The target was an HTH marR-type domain-containing protein.

Target sequence: MSASESTLPESDESTASWDDVRDLPPSAKLVAKVLEYNETLTQSQLADETLLPPRTVRYALNRLEEEGAVDSRFSFSDARKRLYTLAIEE

Starting nanobody sequence: EVQLQESGGGLVQAGGSLRLSCAASGSVSSIYYAGWYRQAPGKQREVVAVINLRGRADYVDSVKGRFTISRDNAKNTVYLQMNSLKPEDTAVYYCNVDVNPYYPSWEWGKGTLVTVSS

The two are predicted to dock like this:
């Protein structure tokens, strides 16, 4: 029996965990891990980093976003590209 | 095979409000990403607001606090609530949606004119 006063600062943006990624295709797991290392990437940067075909990266990102494991934001200044970040909290 | 029906444009005085709607029909099961773009006479089309798969919105700075993008997934419809309109908001507004999970499949509406008089 231990005290449970382990209060972490709340991140209001995500409730996803690595367990939510466990049953996704290997390509989605790779994309998620690359985002863990690189903070914020575009789809084309993810294709470069993962060596996956662009359609495979797109599908992986959609599956991850549906699970809440990835979030996307639109960059109005950087060639109007969508930026992806990991939305997993431990 | 995907059709977009935009509505809600018109003439309004500065400070007024309009609500744009964009309904997707045809061979569409889901809208993955959506956005509203606008093109003023003599200017390039610019992004105004976008909404992601989870419903998170991003806005160009000039409309933050005045415009709200939203979506109704059951109706495959995207909205733009435009408040505190300024003459500078005068443009043709276009809905743009991405409807394919594997390939870029962006569909554009025909546009709806918004005119804001001073």
């Amino acid at each position: 029996m231990s005290a449970s006063e382990s209060t972490l600062p709340e991140s209001d943006e995500s409730t996803a965990s690595w367990d939510d990624v466990r049953d996704l295709p290997p390509s989605a797991k790779l994309v998620a891990k690359v985002l863990e290392y690189n903070e914020t990437l575009t789809q084309s940067q993810l294709a470069d980093e993962t060596l996956l075909p662009p359609r495979t990266v797109r599908y992986a990102l959609n599956r991850l976003e549906e699970e809440g494991a990835v979030d996307s934001r639109f960059s109005f200044s950087d060639a109007r590209k969508r930026l992806y970040t990991l939305a997993i909290e431990e | 095979e995907v059709q977009l029906q935009e509505s809600g444009g018109g003439l309004v005085q500065a400070g007024g409000s309009l609500r744009l709607s964009c309904a997707a029909s045809g061979s569409v099961s889901s809208i993955y990403y959506a956005g509203w773009y606008r093109q003023a006479p003599g200017k390039q089309r610019e992004v105004v607001a976008v909404i992601n798969l989870r419903g998170r919105a991003d806005y160009v700075d000039s409309v933050k606090g005045r415009f709200t993008i939203s979506r109704d997934n059951a109706k495959n419809t995207v909205y733009l609530q435009m408040n505190s309109l300024k003459p500078e908001d005068t443009a043709v507004y276009y809905c743009n949606v991405d409807v394919n999970p594997y390939y870029p499949s962006w569909e554009w509406g025909k546009g709806t004119l918004v005119t804001v008089s001073s």

All structures and binding effects described here were predicted by computation, not measured in a laboratory.

The swaps p.Tyr59Phe and p.Tyr103Phe in the nanobody: probably a wash for predicted binding. Binder position 59 only grazed target Phe76 with either ring. Phe103 still lay against target Arg55 but lost the tyrosine's hydrogen bond to it and the backbone bond to target Arg58, suggesting that these bonds added little. The starting design was retained.

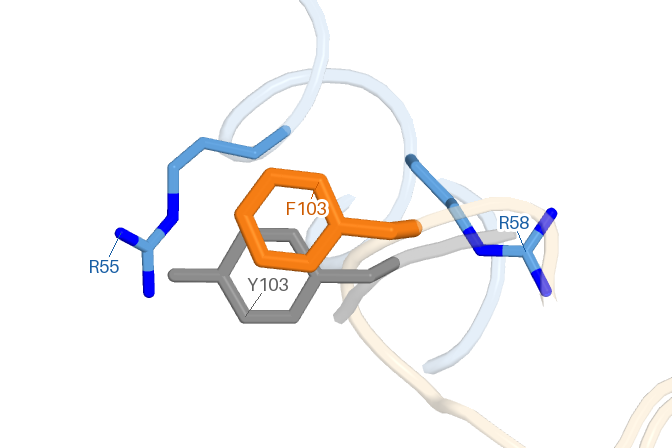
The p.Tyr103Phe swap beside target Arg55 and Arg58, with the old side chain gray, the new one orange and target residues blue. Throughout, dashed lines are the polar contacts of just the one model drawn; the text follows the consensus of the predictions, so the two can differ.

In the calculations, p.Leu53Tyr with p.Tyr103Met appeared neutral for binding. Tyr53 rested on target Glu65 and Glu66 as leucine had, while Met103 left target Arg55 and merely brushed Arg58. An aromatic ring at binder position 103 seemed dispensable, unless the swaps offset each other. Neither was kept.

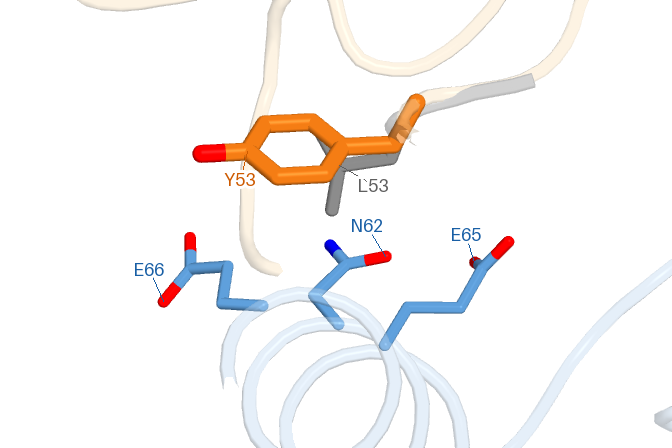
The p.Leu53Tyr swap near target Asn62, Glu65 and Glu66.

The swap p.Pro101Ala was worth a look because it left predicted binding about the same. Alanine preserved the backbone hydrogen bond to target Asn62 and added contact with target Tyr59, so the proline ring was apparently not needed for that bond. The starting sequence remained the best design so far.

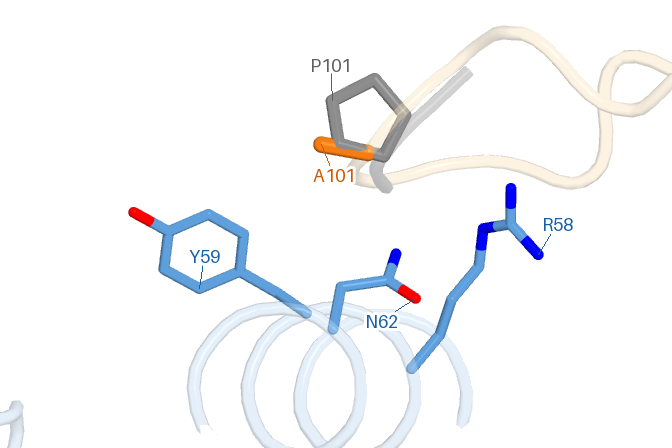
The p.Pro101Ala swap near target Arg58, Tyr59 and Asn62.

The pair p.Asn100Asp and p.Pro104Asp against this target: a probable improvement in modelled binding. Where proline had hardly reached target Arg58, Asp104 formed a salt bridge with it. Asp100 gave up a backbone hydrogen bond to that arginine and only skimmed it and target Asn62. The new charge pair was the likelier source of the gain, though this design did not separate the swaps. Both were carried forward.

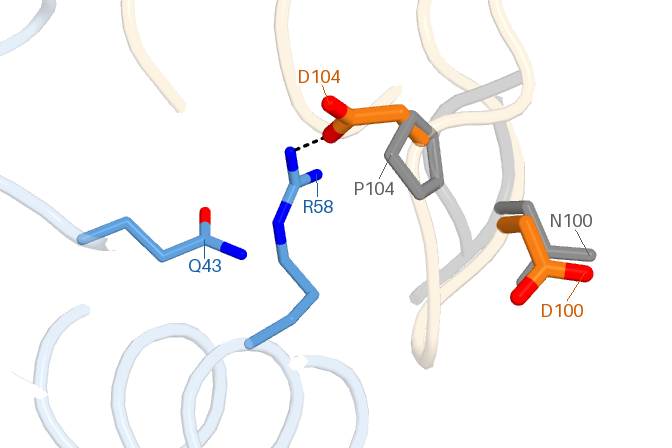
The p.Asn100Asp and p.Pro104Asp swaps with target Gln43 and Arg58.

As modelled, p.Asn52Ile with p.Arg54Tyr appeared to compromise binding severely. Binder Asn52 had hydrogen-bonded to target Glu65, Asp71 and Ser72, and binder Arg54 had leaned on target Glu65 and Gly68. Isoleucine's side chain cannot make such bonds, a plausible cause, but the new design could not be placed reliably on the target and neither swap could be singled out. Both were dropped.

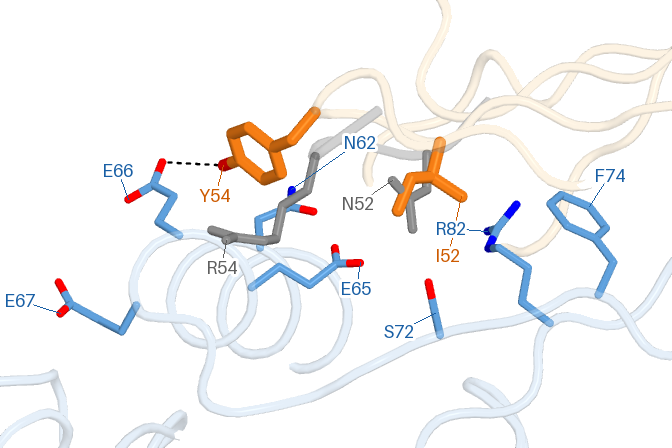
The p.Arg54Tyr and p.Asn52Ile swaps amid target residues including Glu65, Ser72 and Phe74.

The combination of p.Arg56Leu and p.Asp104Tyr merited attention because it impaired predicted binding. Leu56 lost arginine's salt bridge to target Asp71 and found no lasting partner, while Tyr104 replaced the bridge to target Arg58 with simple packing. Hydrogen bonds also vanished from binder Tyr33 to target Glu65 and Tyr84, and from binder Asn52 to target Asp71. Either missing charge could have contributed, and the design was set aside.

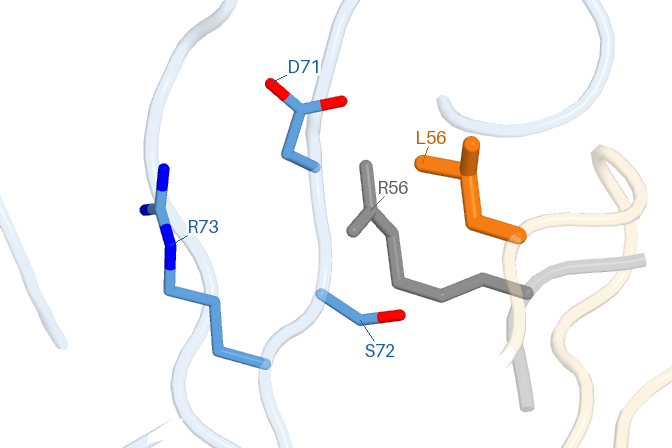
The p.Arg56Leu swap beside target Asp71, Ser72 and Arg73.

The swaps p.Asp58Tyr and p.Tyr102Asp together: probably a large loss in computed binding. Binder Asp58 had formed a salt bridge with target Arg73, bonded to the backbone of target Phe74 and touched Phe76, while binder Tyr102 had rested on target Tyr59. No dependable complex emerged, so crowding at position 58 and lost aromatic contact at 102 remained only possible causes. Neither swap was kept.

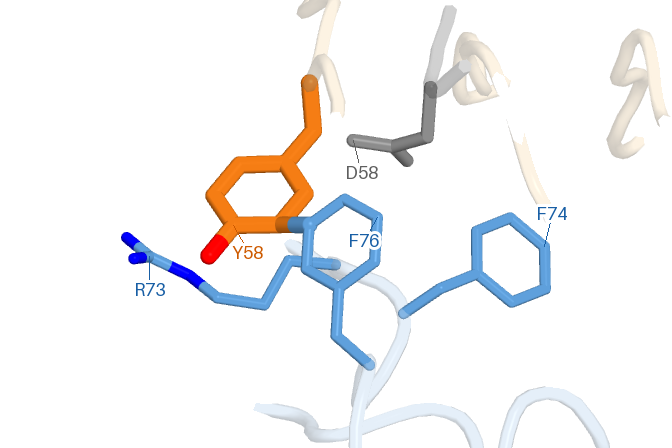
The p.Asp58Tyr swap near target Arg73, Phe74 and Phe76.

In the predictions, p.Asp58Asn appeared to boost binding. Asparagine gave up aspartate's bonds to target Arg73 and Phe74 and just grazed the latter. Binder Tyr33 and Asn52 now met that residue, binder Val47 moved from it to target Ala79, and binder Val60 left target Phe76. Holding a carboxylate against aromatic rings may have cost more in lost hydration than its bonds repaid. Asn58 joined the best design so far.

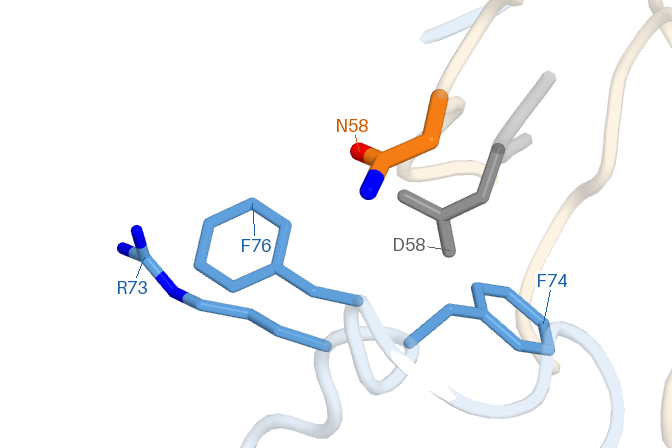
The p.Asp58Asn swap near target Arg73, Phe74 and Phe76.

Pairing p.Ile31Leu with p.Pro101Ala was of interest because it weakened predicted binding. Binder position 31 had no stable partner before or after, and Ala101 again kept the bond to target Asn62 and touched target Tyr59. Binder Tyr33, however, lost its hold on target Glu65 and Tyr84. Since alanine alone had been neutral earlier, Leu31 or the combination may have disturbed the loop bearing Tyr33. Both swaps were discarded.

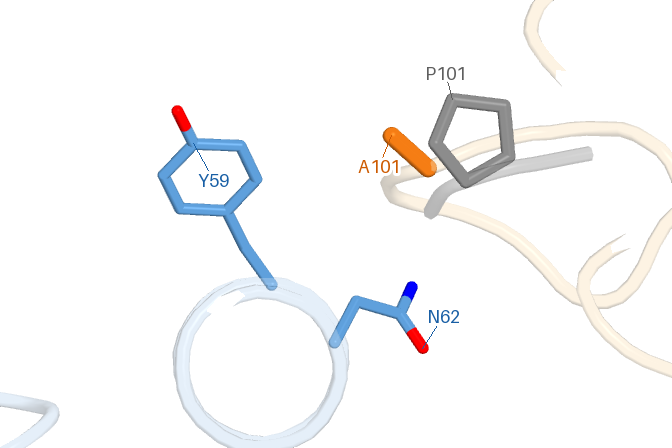
The p.Pro101Ala swap beside target Tyr59 and Asn62.

The pair p.Asn58Ser and p.Asp100Asn on this target: a probable gain in modelled binding. Ser58 lost even the light touch on target Phe74. Binder Asp100 had by now regained its backbone bond to target Arg58, and the restored asparagine kept it. The contacts did not explain the gain, but a charge at position 100 seemed unnecessary. Both swaps were carried forward.

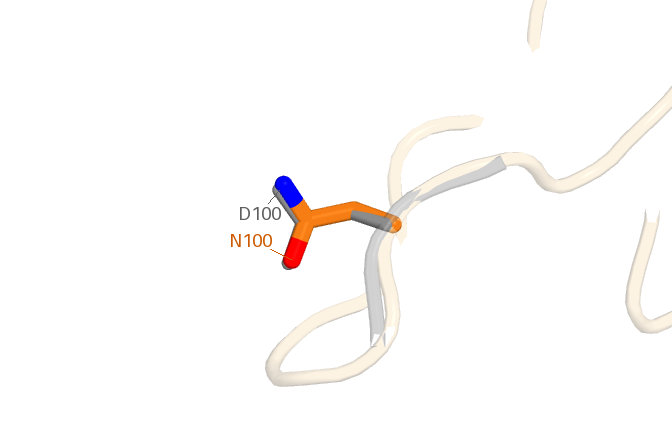
The p.Asp100Asn swap, with no target residue near enough to be drawn.

By computation, p.Tyr32Ile appeared to weaken binding. Tyrosine had lain against target Asn62, whereas isoleucine scarcely reached it or target Arg58. Binder Leu53 also left Asn62, and binder Pro101 traded its hydrogen bond there for packing and a bond to the backbone of target Tyr59. The broad ring probably helped seat the binder on this helix, and Tyr32 stayed.

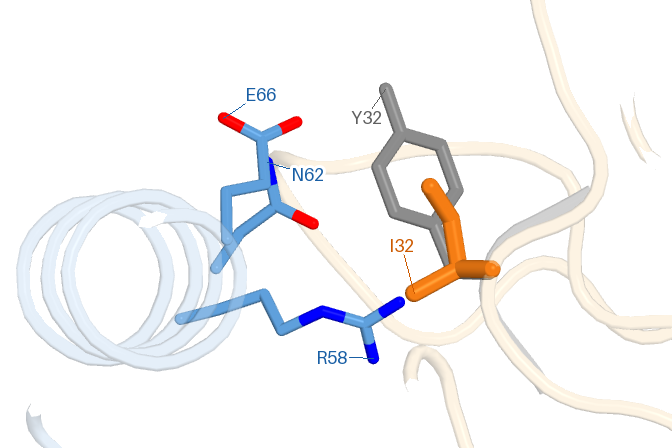
The p.Tyr32Ile swap near target Arg58, Asn62 and Glu66.

The swap p.Pro101Trp deserved a look because it greatly impaired predicted binding. Proline's backbone had bonded to target Asn62, but with tryptophan no trustworthy arrangement was found. As alanine had been tolerated, the bulky indole probably lacked room against the helix. Proline was retained.

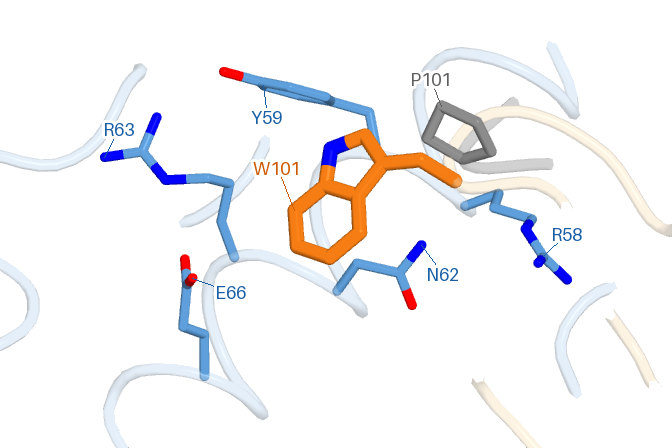
The p.Pro101Trp swap amid target residues including Arg58, Tyr59 and Asn62.

The lone swap p.Asp104Gly: probably a severe impairment of computed binding. Aspartate had by now bridged both target Arg58 and Arg82, while glycine only brushed Arg58. Binder Asp98 picked up target Arg82 and binder Val47 regained target Phe74, but binder Tyr33 lost its bonds to target Glu65 and Tyr84. The carboxylate seemed both to pair with the arginines and to steady the wider interface, and it was kept.

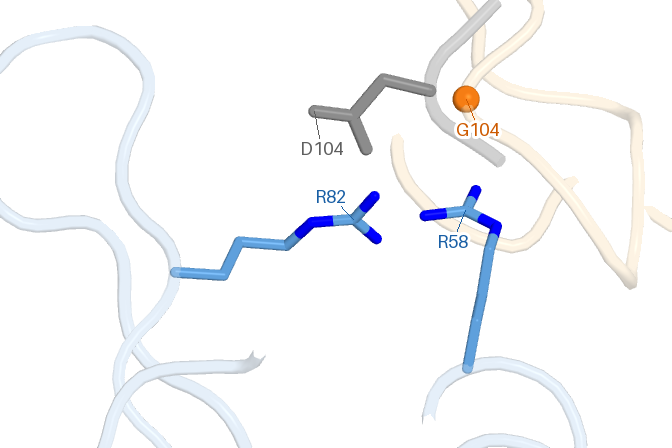
The p.Asp104Gly swap beside target Arg58 and Arg82.

As modelled, p.Leu53Lys appeared to reduce binding sharply. Leucine had covered target Asn62, Glu65 and Glu66. Lysine exchanged this for a salt bridge to Glu66, and binder Tyr33 no longer packed against target Glu65. Given that tyrosine had also been tolerated here, broad contact probably mattered more than matching the helix's negative charge. Leu53 remained.

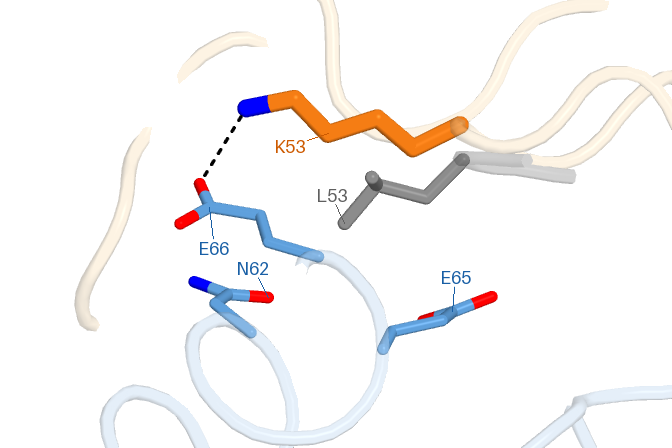
The p.Leu53Lys swap near target Asn62, Glu65 and Glu66.

The design with p.Arg54Thr and p.Pro101Leu was worth examining because predicted binding fell steeply. Thr54 still touched target Glu65 but, unlike arginine, missed Gly68. Leu101 lost the backbone bond to target Asn62 and only skimmed target Arg58. Excess bulk at position 101 was again plausible, though threonine could have shared the blame. Both were dropped.

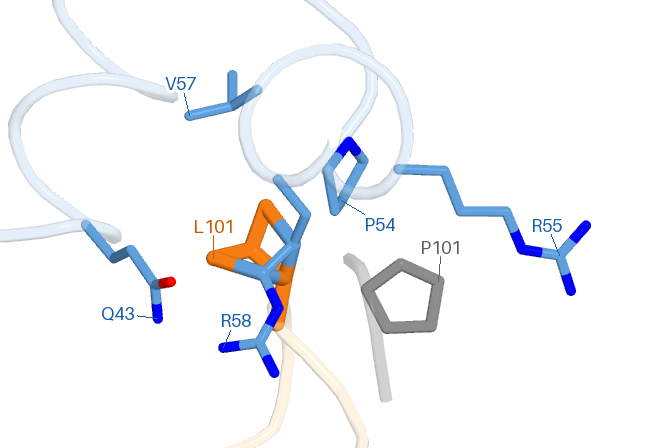
The p.Pro101Leu swap, with the old binder overlaid on the new pose, near target residues including Pro54, Arg55 and Arg58.

The swap p.Tyr33Phe against this target: probably a major loss of predicted binding. The ring still met target Phe74 and Arg82, but without its hydroxyl the bonds to target Glu65 and Tyr84 disappeared. The binder shifted, parting its Asn52, Leu53 and Trp106 from target Phe74, Asn62 and Arg80 respectively, although its Asp98 gained a bridge to target Arg82. The hydroxyl apparently helped fix the binder's orientation, and tyrosine was retained.

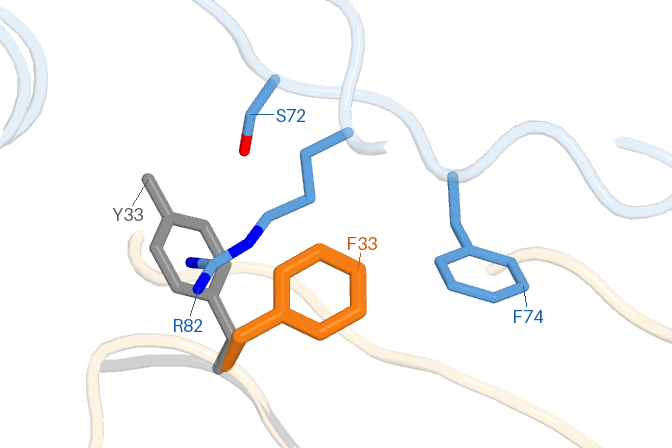
The p.Tyr33Phe swap, with the old binder overlaid on the new pose, near target Ser72, Phe74 and Arg82.

The best design overall differed from the start by p.Asp58Ser and p.Pro104Asp, numbered sequentially along the chain and not by an antibody scheme. It was predicted to bind far better than the start, with a confidently modelled interface.

Final nanobody sequence: EVQLQESGGGLVQAGGSLRLSCAASGSVSSIYYAGWYRQAPGKQREVVAVINLRGRASYVDSVKGRFTISRDNAKNTVYLQMNSLKPEDTAVYYCNVDVNPYYDSWEWGKGTLVTVSS

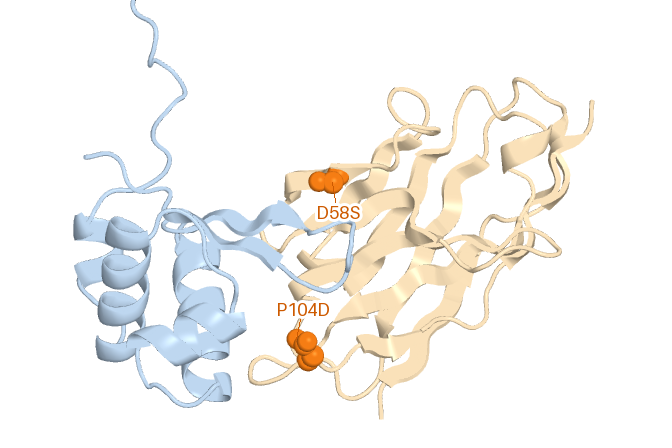
The final complex, with the target pale blue, the binder pale orange and the side chains changed by p.Asp58Ser and p.Pro104Asp as orange spheres.

The predictions most clearly favored a binder with tyrosine at 33 to hydrogen-bond to target Glu65 and Tyr84, and aspartate at 104 to pair with target Arg58 and Arg82. Along the target helix they favored tyrosine at 32, an uncharged packing residue such as leucine at 53, and a compact residue such as proline at 101. Binder Asn52, Arg54, Arg56 and Tyr102 also seemed worth preserving, though each was changed only alongside another swap. Binder position 58 did best when small and neutral, while 103 was permissive. The changes to avoid were removing the hydroxyl at 33, the ring at 32 or the charge at 104, adding bulk at 101, and trading the broad packing at 53 for a salt bridge.